The starting design was a nanobody modelled against a largely helical face of the putative bacterial ribonuclease VapC.

Target sequence: MKKIQIDTNGYAAFKRNNPIALEILRTAEYIGISVVVIGELLGGFKGGNKEKKNMEELNKFLDSPRVYILQIDEETAEFYAKIYWGLKKKGNPIPSNDMWVAASTMRHGISLFTFDEHFHLIDGLILKNTTF

Starting nanobody: EVQLVESGGGLVQTGGSLRLSCTASGSISSFIYMGWYRQVPGTQYELVAGISNEGGTLYEDSVKGRFTISRDNAKNTLYLQMNSLKPEDTGMYYCAGSEWLLELDSWGQGTQVTVSS

The two are predicted to dock like this:
Amino acid sequence: MKKIQIDTNGYAAFKRNNPIALEILRTAEYIGISVVVIGELLGGFKGGNKEKKNMEELNKFLDSPRVYILQIDEETAEFYAKIYWGLKKKGNPIPSNDMWVAASTMRHGISLFTFDEHFHLIDGLILKNTTF
Amino acid sequence: EVQLVESGGGLVQTGGSLRLSCTASGSISSFIYMGWYRQVPGTQYELVAGISNEGGTLYEDSVKGRFTISRDNAKNTLYLQMNSLKPEDTGMYYCAGSEWLLELDSWGQGTQVTVSS
Repeated sequence: MKKIQIDTNGYAAFKRNNPIALEILRTAEYIGISVVVIGELLGGFKGGNKEKKNMEELNKFLDSPRVYILQIDEETAEFYAKIYWGLKKKGNPIPSNDMWVAASTMRHGISLFTFDEHFHLIDGLILKNTTF
Repeated sequence: EVQLVESGGGLVQTGGSLRLSCTASGSISSFIYMGWYRQVPGTQYELVAGISNEGGTLYEDSVKGRFTISRDNAKNTLYLQMNSLKPEDTGMYYCAGSEWLLELDSWGQGTQVTVSS
């Protein structure tokens, strides 16, 4: 289980030197990051006063040989539709961006590293264990 | 570039204590993360404890409450205080540090800890 996707709050935890995030990312063989997550990060950087520094750090992260940008394709959309209807039937809606992150995780057959409890509601999504 | 050397291992009885030290040949200030790992021959490495450059700590569940990791940047040394030792803590203990997020930069040679019943 060394192939993961990281979500926006996982990236933020890494940038704050959270030791769980550091150990998980240090040992992962494959770190996926979807364009949805990148869009959320870029949007947040534009709202702050350290955009240039934050962009430089993100670009360095994306250039790492173990980091892969995950695109959204038709197969990802099929996973999204399953997640959407599964959550709707349970009455447990979650933000659309979180559904896309989960869909891209499942599309690539990897696990999701996140601190967000909402993802436990999604059947078939494998979450990276954050306890050691 | 930066070399890590562990010391402080040895033979101790169940319930005893040891303090491991990991001394660097240069500054550890650039390590954003350091950790202690252990291995019994023929098994995989397991995390024992980790510490970030901000002081946040992480412990493997079986050592939580018994072990304490700390770092002293002025002495370029990482420590592991091990209390209430159990036979299952027996193994080779390694110190490691990471200067950049996604790469394991430096490992020590290890120090043996043996806990007798």

All structures and all shifts in binding described here were computed, not measured. Residues are numbered sequentially along each chain, not by an antibody scheme.

The binder's Tyr33, in CDR1, lay against target Pro19, Leu22, Glu23 and Arg26 and hydrogen-bonded to Glu23, while framework Tyr37 bonded to both Glu23 and Arg26. CDR2 covered the area around target Asn17 and Pro19, and CDR3 reached a hydrophobic patch formed by target Phe14, Leu25 and Phe61. Each step was made from the best design so far, the baseline, and compared with it.

The first step put valine in place of Ile32 and phenylalanine in place of both Tyr33 and Leu58. Next to Tyr33, Ile32 had grazed target Leu22, while Leu58 in CDR2 had rested on target Pro19, Ile20, Glu23 and Phe132. The binder ended up with far worse predicted binding. It could not be placed reliably on the target. Phenylalanine lacks the hydroxyl that bonded to Glu23, a plausible cost, though the changes were not separated.

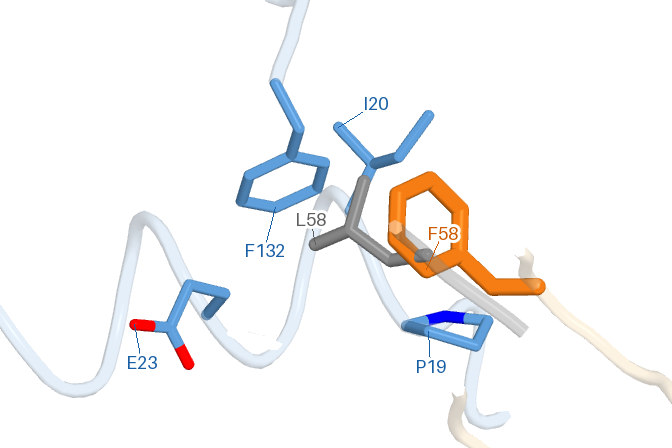
Phenylalanine in place of Leu58, with the old side chain gray, the new one orange, and target Pro19, Ile20, Glu23 and Phe132 blue. Throughout, dashed lines are the polar contacts of just the one model drawn; the discussion ignores those that don't recur across predictions.

Next came glutamate in place of Ser52 and isoleucine in place of Thr57, both in CDR2. The serine had lightly touched target Asn17 and Leu22, and the threonine Pro19. The prediction classed this mutant as strongly affinity-reducing. No dependable bound structure emerged, but a long, charged side chain may not have fitted where serine had sat.

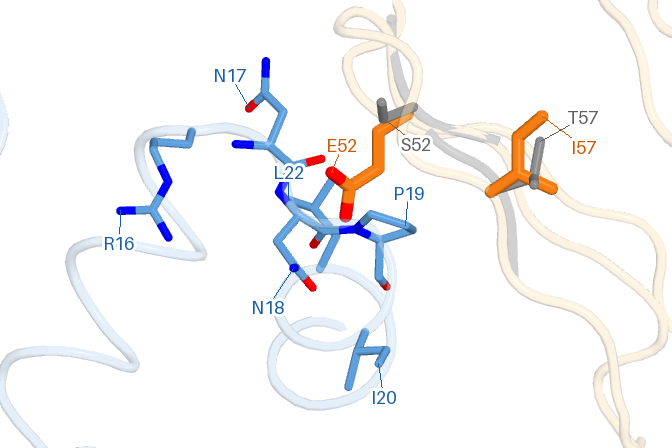
Glutamate in place of Ser52 and isoleucine in place of Thr57, overlaid on the earlier pose near target Asn17, Pro19 and Leu22.

The third step introduced lysine in place of Leu58 and, in CDR3, phenylalanine in place of Leu101 and glutamate in place of Leu102. Leu58 had covered the target's Pro19 patch, Leu101 had met target Phe14, Leu22 and Leu25, and Leu102 had met Leu25, Phe61 and Ser64. The computed verdict was severe impairment. The binder's position became uncertain, perhaps because two charges now faced largely nonpolar surfaces.

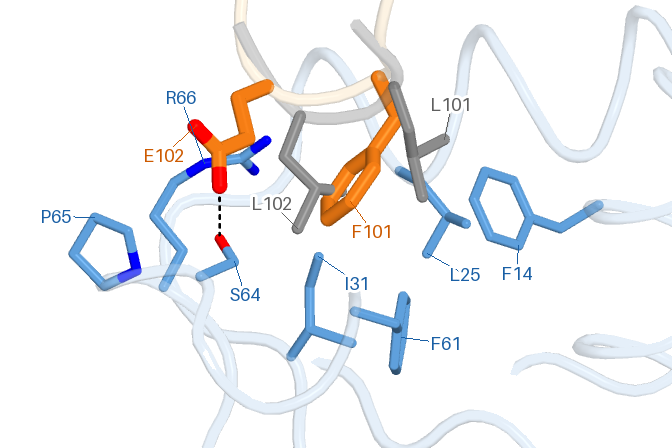
Phenylalanine in place of Leu101 and glutamate in place of Leu102, near target Phe14, Leu25, Phe61 and Ser64.

Glycine in place of Leu58 was then paired with tyrosine in place of Leu102, replacing the leucines that lay on target Pro19 and Phe61, respectively. Binding was expected to be far poorer. No convincing complex was found. Glycine leaves no side chain to pack, and tyrosine may have been too bulky.

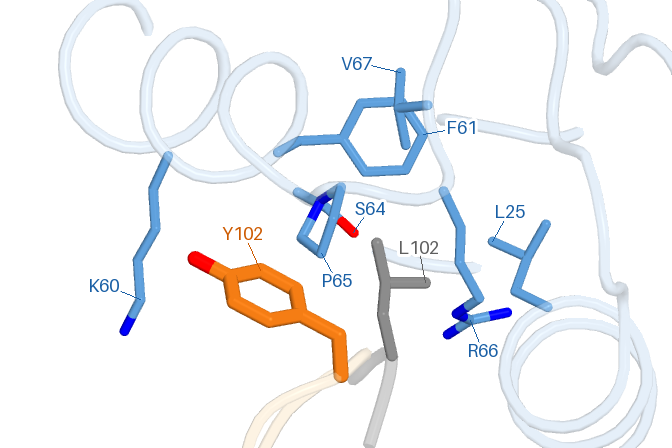
Tyrosine in place of Leu102, near target Leu25, Lys60, Phe61 and Ser64.

The fifth step put valine in place of Ile32 and, in CDR2, aspartate in place of Glu54. The isoleucine had skimmed target Leu22, and the glutamate Arg16 and Asn17. With this pair, the binder ended up binding better in the model, and it became the baseline. Both shorter side chains kept the same light contacts, which did not explain the gain. Valine alone was thus unlikely to have caused the first step's loss.

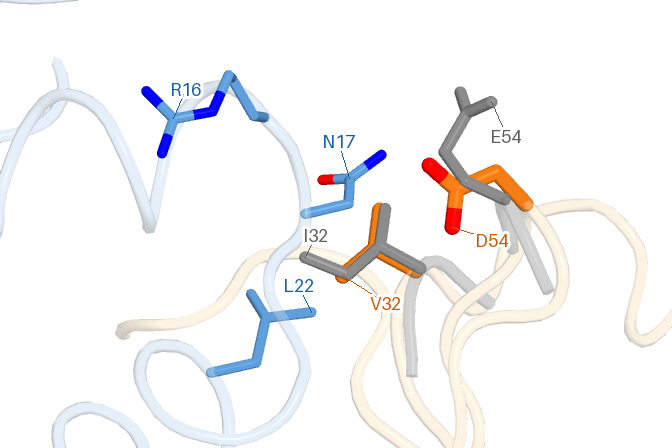
Valine in place of Ile32 and aspartate in place of Glu54, with target Arg16, Asn17 and Leu22.

CDR3 then received proline in place of Leu101, leucine in place of Glu103 and glutamate in place of Leu104. In this baseline, Leu101 only brushed target Phe14 and Arg66, and the other two made no lasting contact. The mutant was predicted to be affinity-enhancing, and all three changes were kept. Pro101 settled against target Phe14, Leu22 and Arg26, with a backbone hydrogen bond to Arg66. Leu103 grazed target Arg66, Glu104 stayed free, and the binder's Trp100 gained contact with target Phe61. Proline restricts the backbone and may have steadied a useful loop shape, although its share was not isolated.

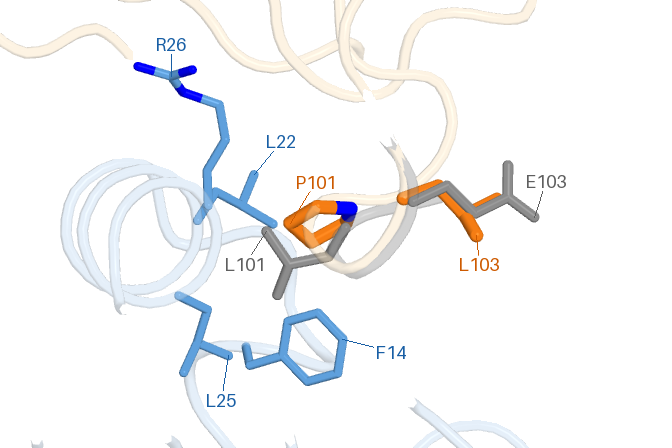
Proline in place of Leu101 and leucine in place of Glu103, with target Phe14, Leu22, Leu25 and Arg26.

The seventh step tried glycine in place of Ser52, isoleucine in place of Thr57 and aspartate in place of Leu58. The first two had made only glancing contacts, whereas Leu58 still sat on target Pro19, Ile20, Glu23 and Phe132. The verdict for predicted binding was a large impairment. There was no trustworthy pose, but aspartate would plausibly lose the hydrophobic contact and repel target Glu23.

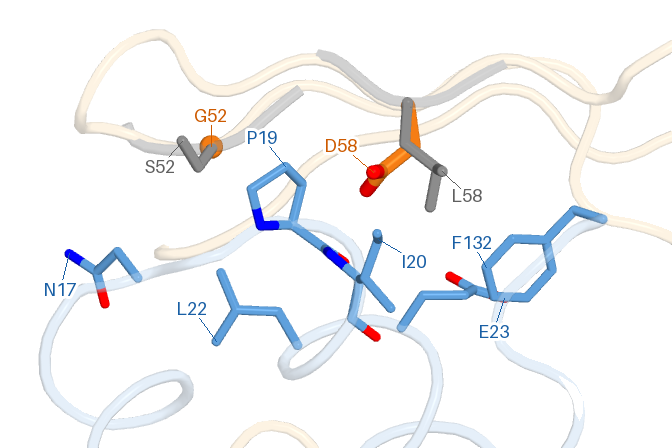
Aspartate in place of Leu58 and glycine in place of Ser52, overlaid on the earlier pose near target Asn17, Pro19, Glu23 and Phe132.

Serine in place of Gly56, in CDR2, came next, with leucine in place of Ser98 and threonine in place of Leu102 in CDR3. Gly56 had just reached target Pro19 and Ser98 target Arg26, while Leu102 had pressed on Leu25, Phe61 and Ser64. Binding was expected to be better, and this design became the baseline. Ser56 now rested on target Pro19 and Leu98 on Leu25 and Arg26, while Thr102 only skimmed Lys60 and Ser64. CDR3 appeared to have resettled, with Pro101 leaving target Phe14 and Leu103 taking over the former site of Leu102. The binder's Val32, Asp54 and Ala96 also gained packing, though its Asn53 lost a hydrogen bond to target Asn17. The benefit may have come from this broader refitting.

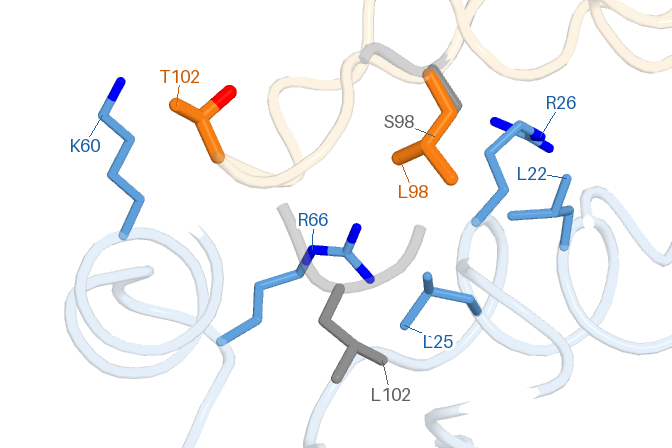
Threonine in place of Leu102 and leucine in place of Ser98, with the old binder overlaid on the new pose near target Leu25, Arg26 and Lys60.

The ninth step put threonine in place of Ser52 and glutamine in place of Leu98. Ser52 by now hydrogen-bonded to the backbone of target Asn17, and Leu98 spanned target Leu25 and Arg26. Modelled binding ended up far worse. Thr52 touched target Asn17 and Pro19 without that bond, Gln98 kept only Arg26, and binder Ala96 lost its contact. Giving up nonpolar cover of target Leu25 was a likely cost.

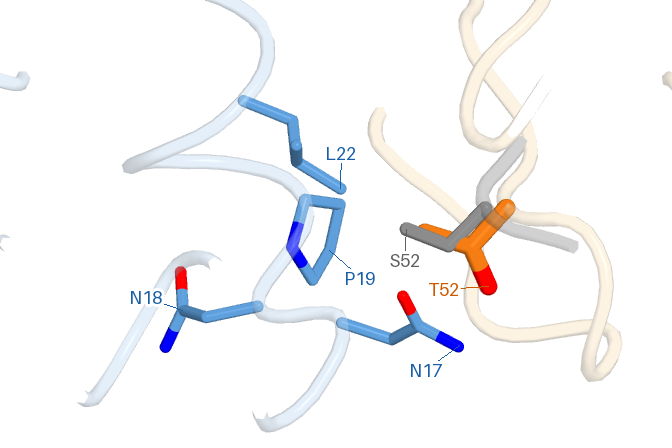
Threonine in place of Ser52, with target Asn17, Asn18, Pro19 and Leu22.

Three original residues then returned: isoleucine in place of Val32, glycine in place of Ser56 and leucine in place of Pro101. Val32 had contacted target Leu22, Ser56 target Pro19, and Pro101 target Glu57, Lys60 and Phe61. The computed classification was strongly affinity-reducing. Ile32 kept its contact, but Gly56 scarcely reached Pro19, Leu101 missed Phe61, and the binder's Ser52 let go of Asn17. Several small losses may have added up.

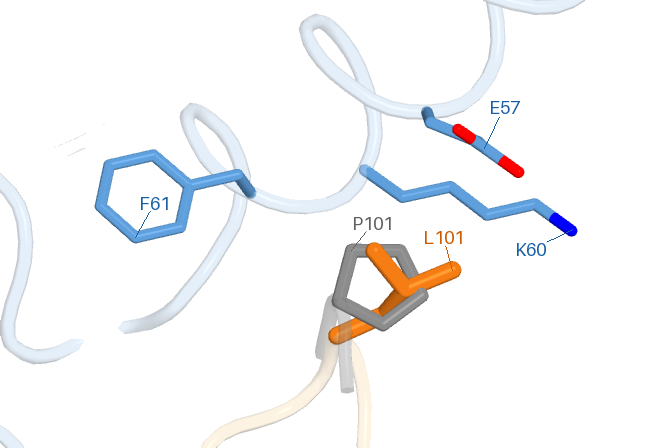
Leucine in place of Pro101, with target Glu57, Lys60 and Phe61.

The eleventh step combined threonine in place of Ser52, isoleucine in place of Leu98 and valine in place of Glu99. Ser52 had bonded to target Asn17 and Leu98 had covered Leu25 and Arg26, while Glu99 had no regular partner. The predicted verdict was essentially no change, so the baseline stood. Ile98 kept both contacts and Val99 made none. Thr52 again lacked the backbone bond, but binder Asn53 and Asp54 gained hydrogen bonds to target Asn17. Threonine therefore seemed tolerable, pointing to glutamine as the ninth step's problem.

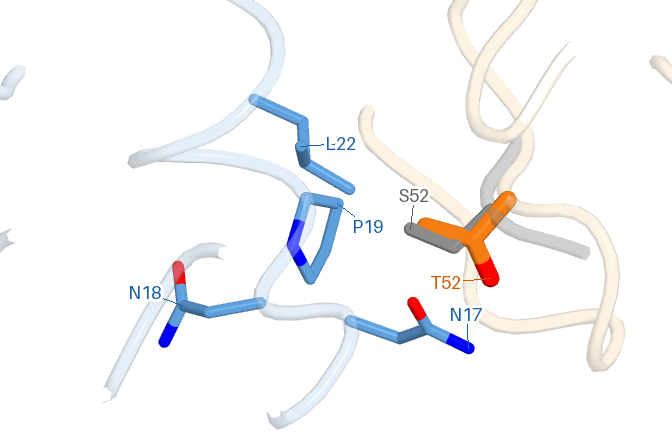
Threonine in place of Ser52, beside target Asn17, Asn18, Pro19 and Leu22.

Threonine in place of Ser52 was next joined by serine in place of Leu98, again altering the partners of target Asn17, Leu25 and Arg26. Binding was expected to be far poorer. Thr52 rested on target Pro19, and Ser98 hydrogen-bonded to Arg26 but did not reach Leu25. Binder Val32, Asp54 and Ala96 all lost packing. Together, the three Thr52 variants suggested that a hydrogen bond could not replace aliphatic bulk at position 98.

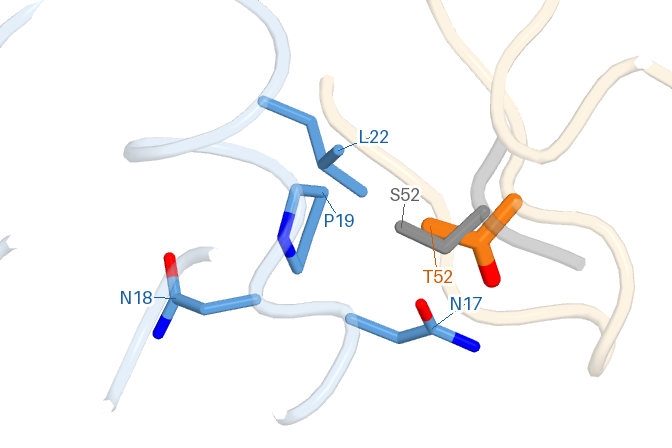
Target Asn17, Asn18, Pro19 and Leu22 around threonine in place of the binder's Ser52.

The thirteenth step placed arginine in place of Tyr33, asparagine in place of Ser52 and leucine in place of Asp54. Tyr33 had lain along the target helix bearing Glu23, and the other two against target Asn17. The binder ended up far worse in predicted binding. No reliable pose remained. Arginine may have sacrificed the ring's packing while bringing positive charge near target Arg26.

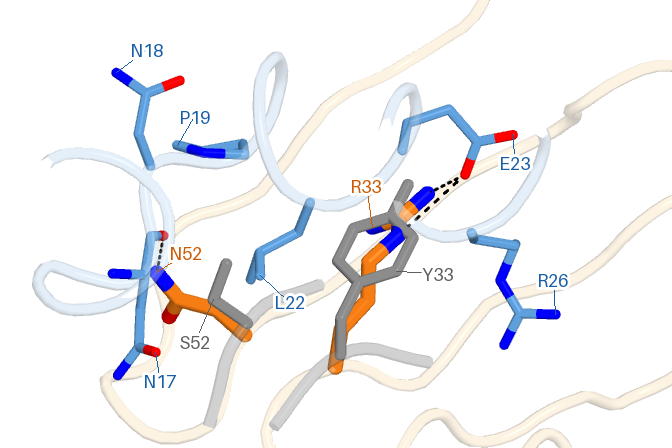
Arginine in place of Tyr33 and asparagine in place of Ser52, near target Asn17, Pro19, Glu23 and Arg26.

Leucine in place of Ser52 followed, with valine in place of Pro101 and arginine in place of Thr102. Ser52 had held target Asn17, Pro101 had met Glu57, Lys60 and Phe61, and Thr102 had brushed Lys60 and Ser64. This mutant was predicted to be strongly affinity-reducing. Its placement was unresolved, leaving crowding at position 52, a looser loop and repulsion from target Lys60 as possible causes.

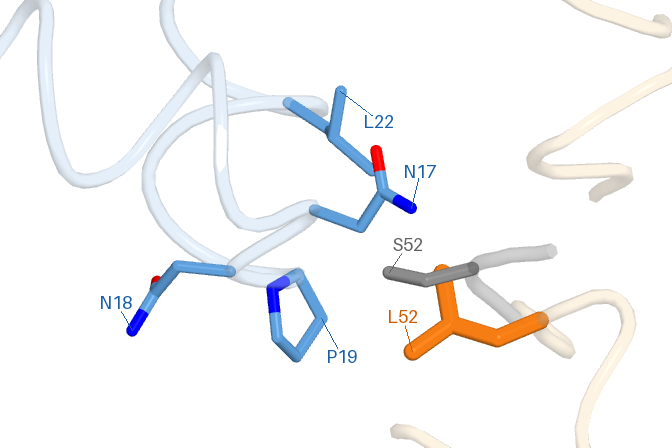
Leucine in place of Ser52, with target Asn17, Asn18, Pro19 and Leu22.

The fifteenth step introduced glutamate in place of Asp54, alanine in place of Leu58 and proline in place of Leu103. Asp54 had touched target Asn17 and Leu58 the Pro19 patch. Leu103 had nestled against target Leu25, Phe61 and Ser64, with a backbone hydrogen bond to Arg66. The computed verdict was severe impairment. No clear binding mode survived, possibly because two well-packed leucines were lost and proline cannot donate a backbone hydrogen bond.

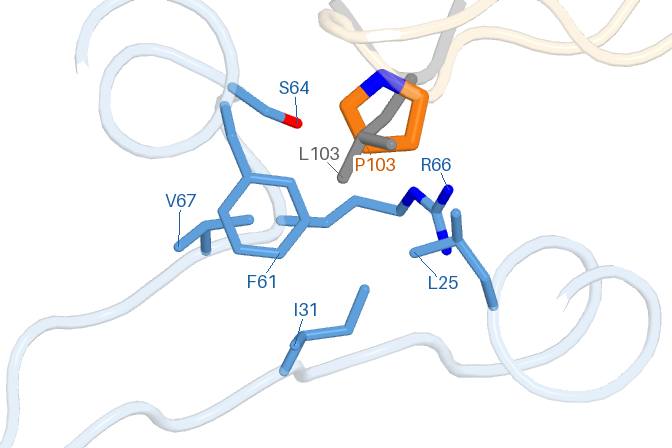
Proline in place of Leu103, near target Leu25, Phe61, Ser64 and Arg66.

The best design was the one reached in the eighth step, with a confidently modelled interface and far better predicted binding than the start. It carried Val32, Asp54, Ser56, Leu98, Pro101, Thr102, Leu103 and Glu104.

Final nanobody: EVQLVESGGGLVQTGGSLRLSCTASGSISSFVYMGWYRQVPGTQYELVAGISNDGSTLYEDSVKGRFTISRDNAKNTLYLQMNSLKPEDTGMYYCAGLEWPTLEDSWGQGTQVTVSS

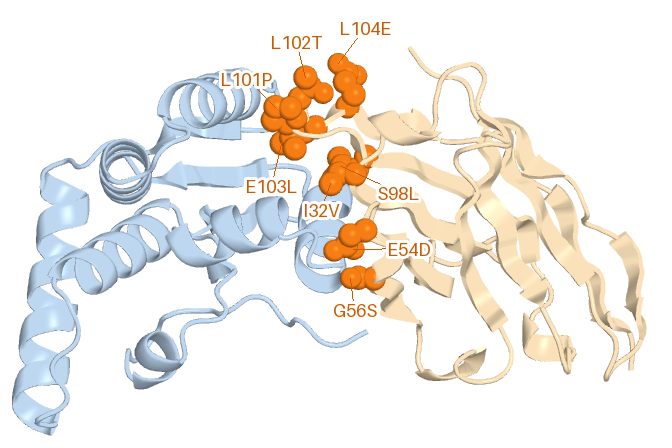
The whole final complex, with the target pale blue, the binder pale orange and side chains that differ from the start as orange spheres.

The predictions favored a binder that kept Tyr33 and Tyr37 against target Glu23 and Arg26, combining aromatic packing with hydrogen bonds, while its Asp105 formed a salt bridge with Arg26. They favored hydrophobic cover from CDR3 over target Leu25 and Phe61: leucine or isoleucine at 98, tryptophan at 100, proline at 101 and leucine at 103. In CDR2, they favored small polar residues at 52, 54 and 56 beside target Asn17 and Pro19, and leucine at 58. They disfavored polar residues at 98, large ones at 52, and every variant that replaced Tyr33 or Leu58. Since changes always came in groups, each preference for a single position remains an inference.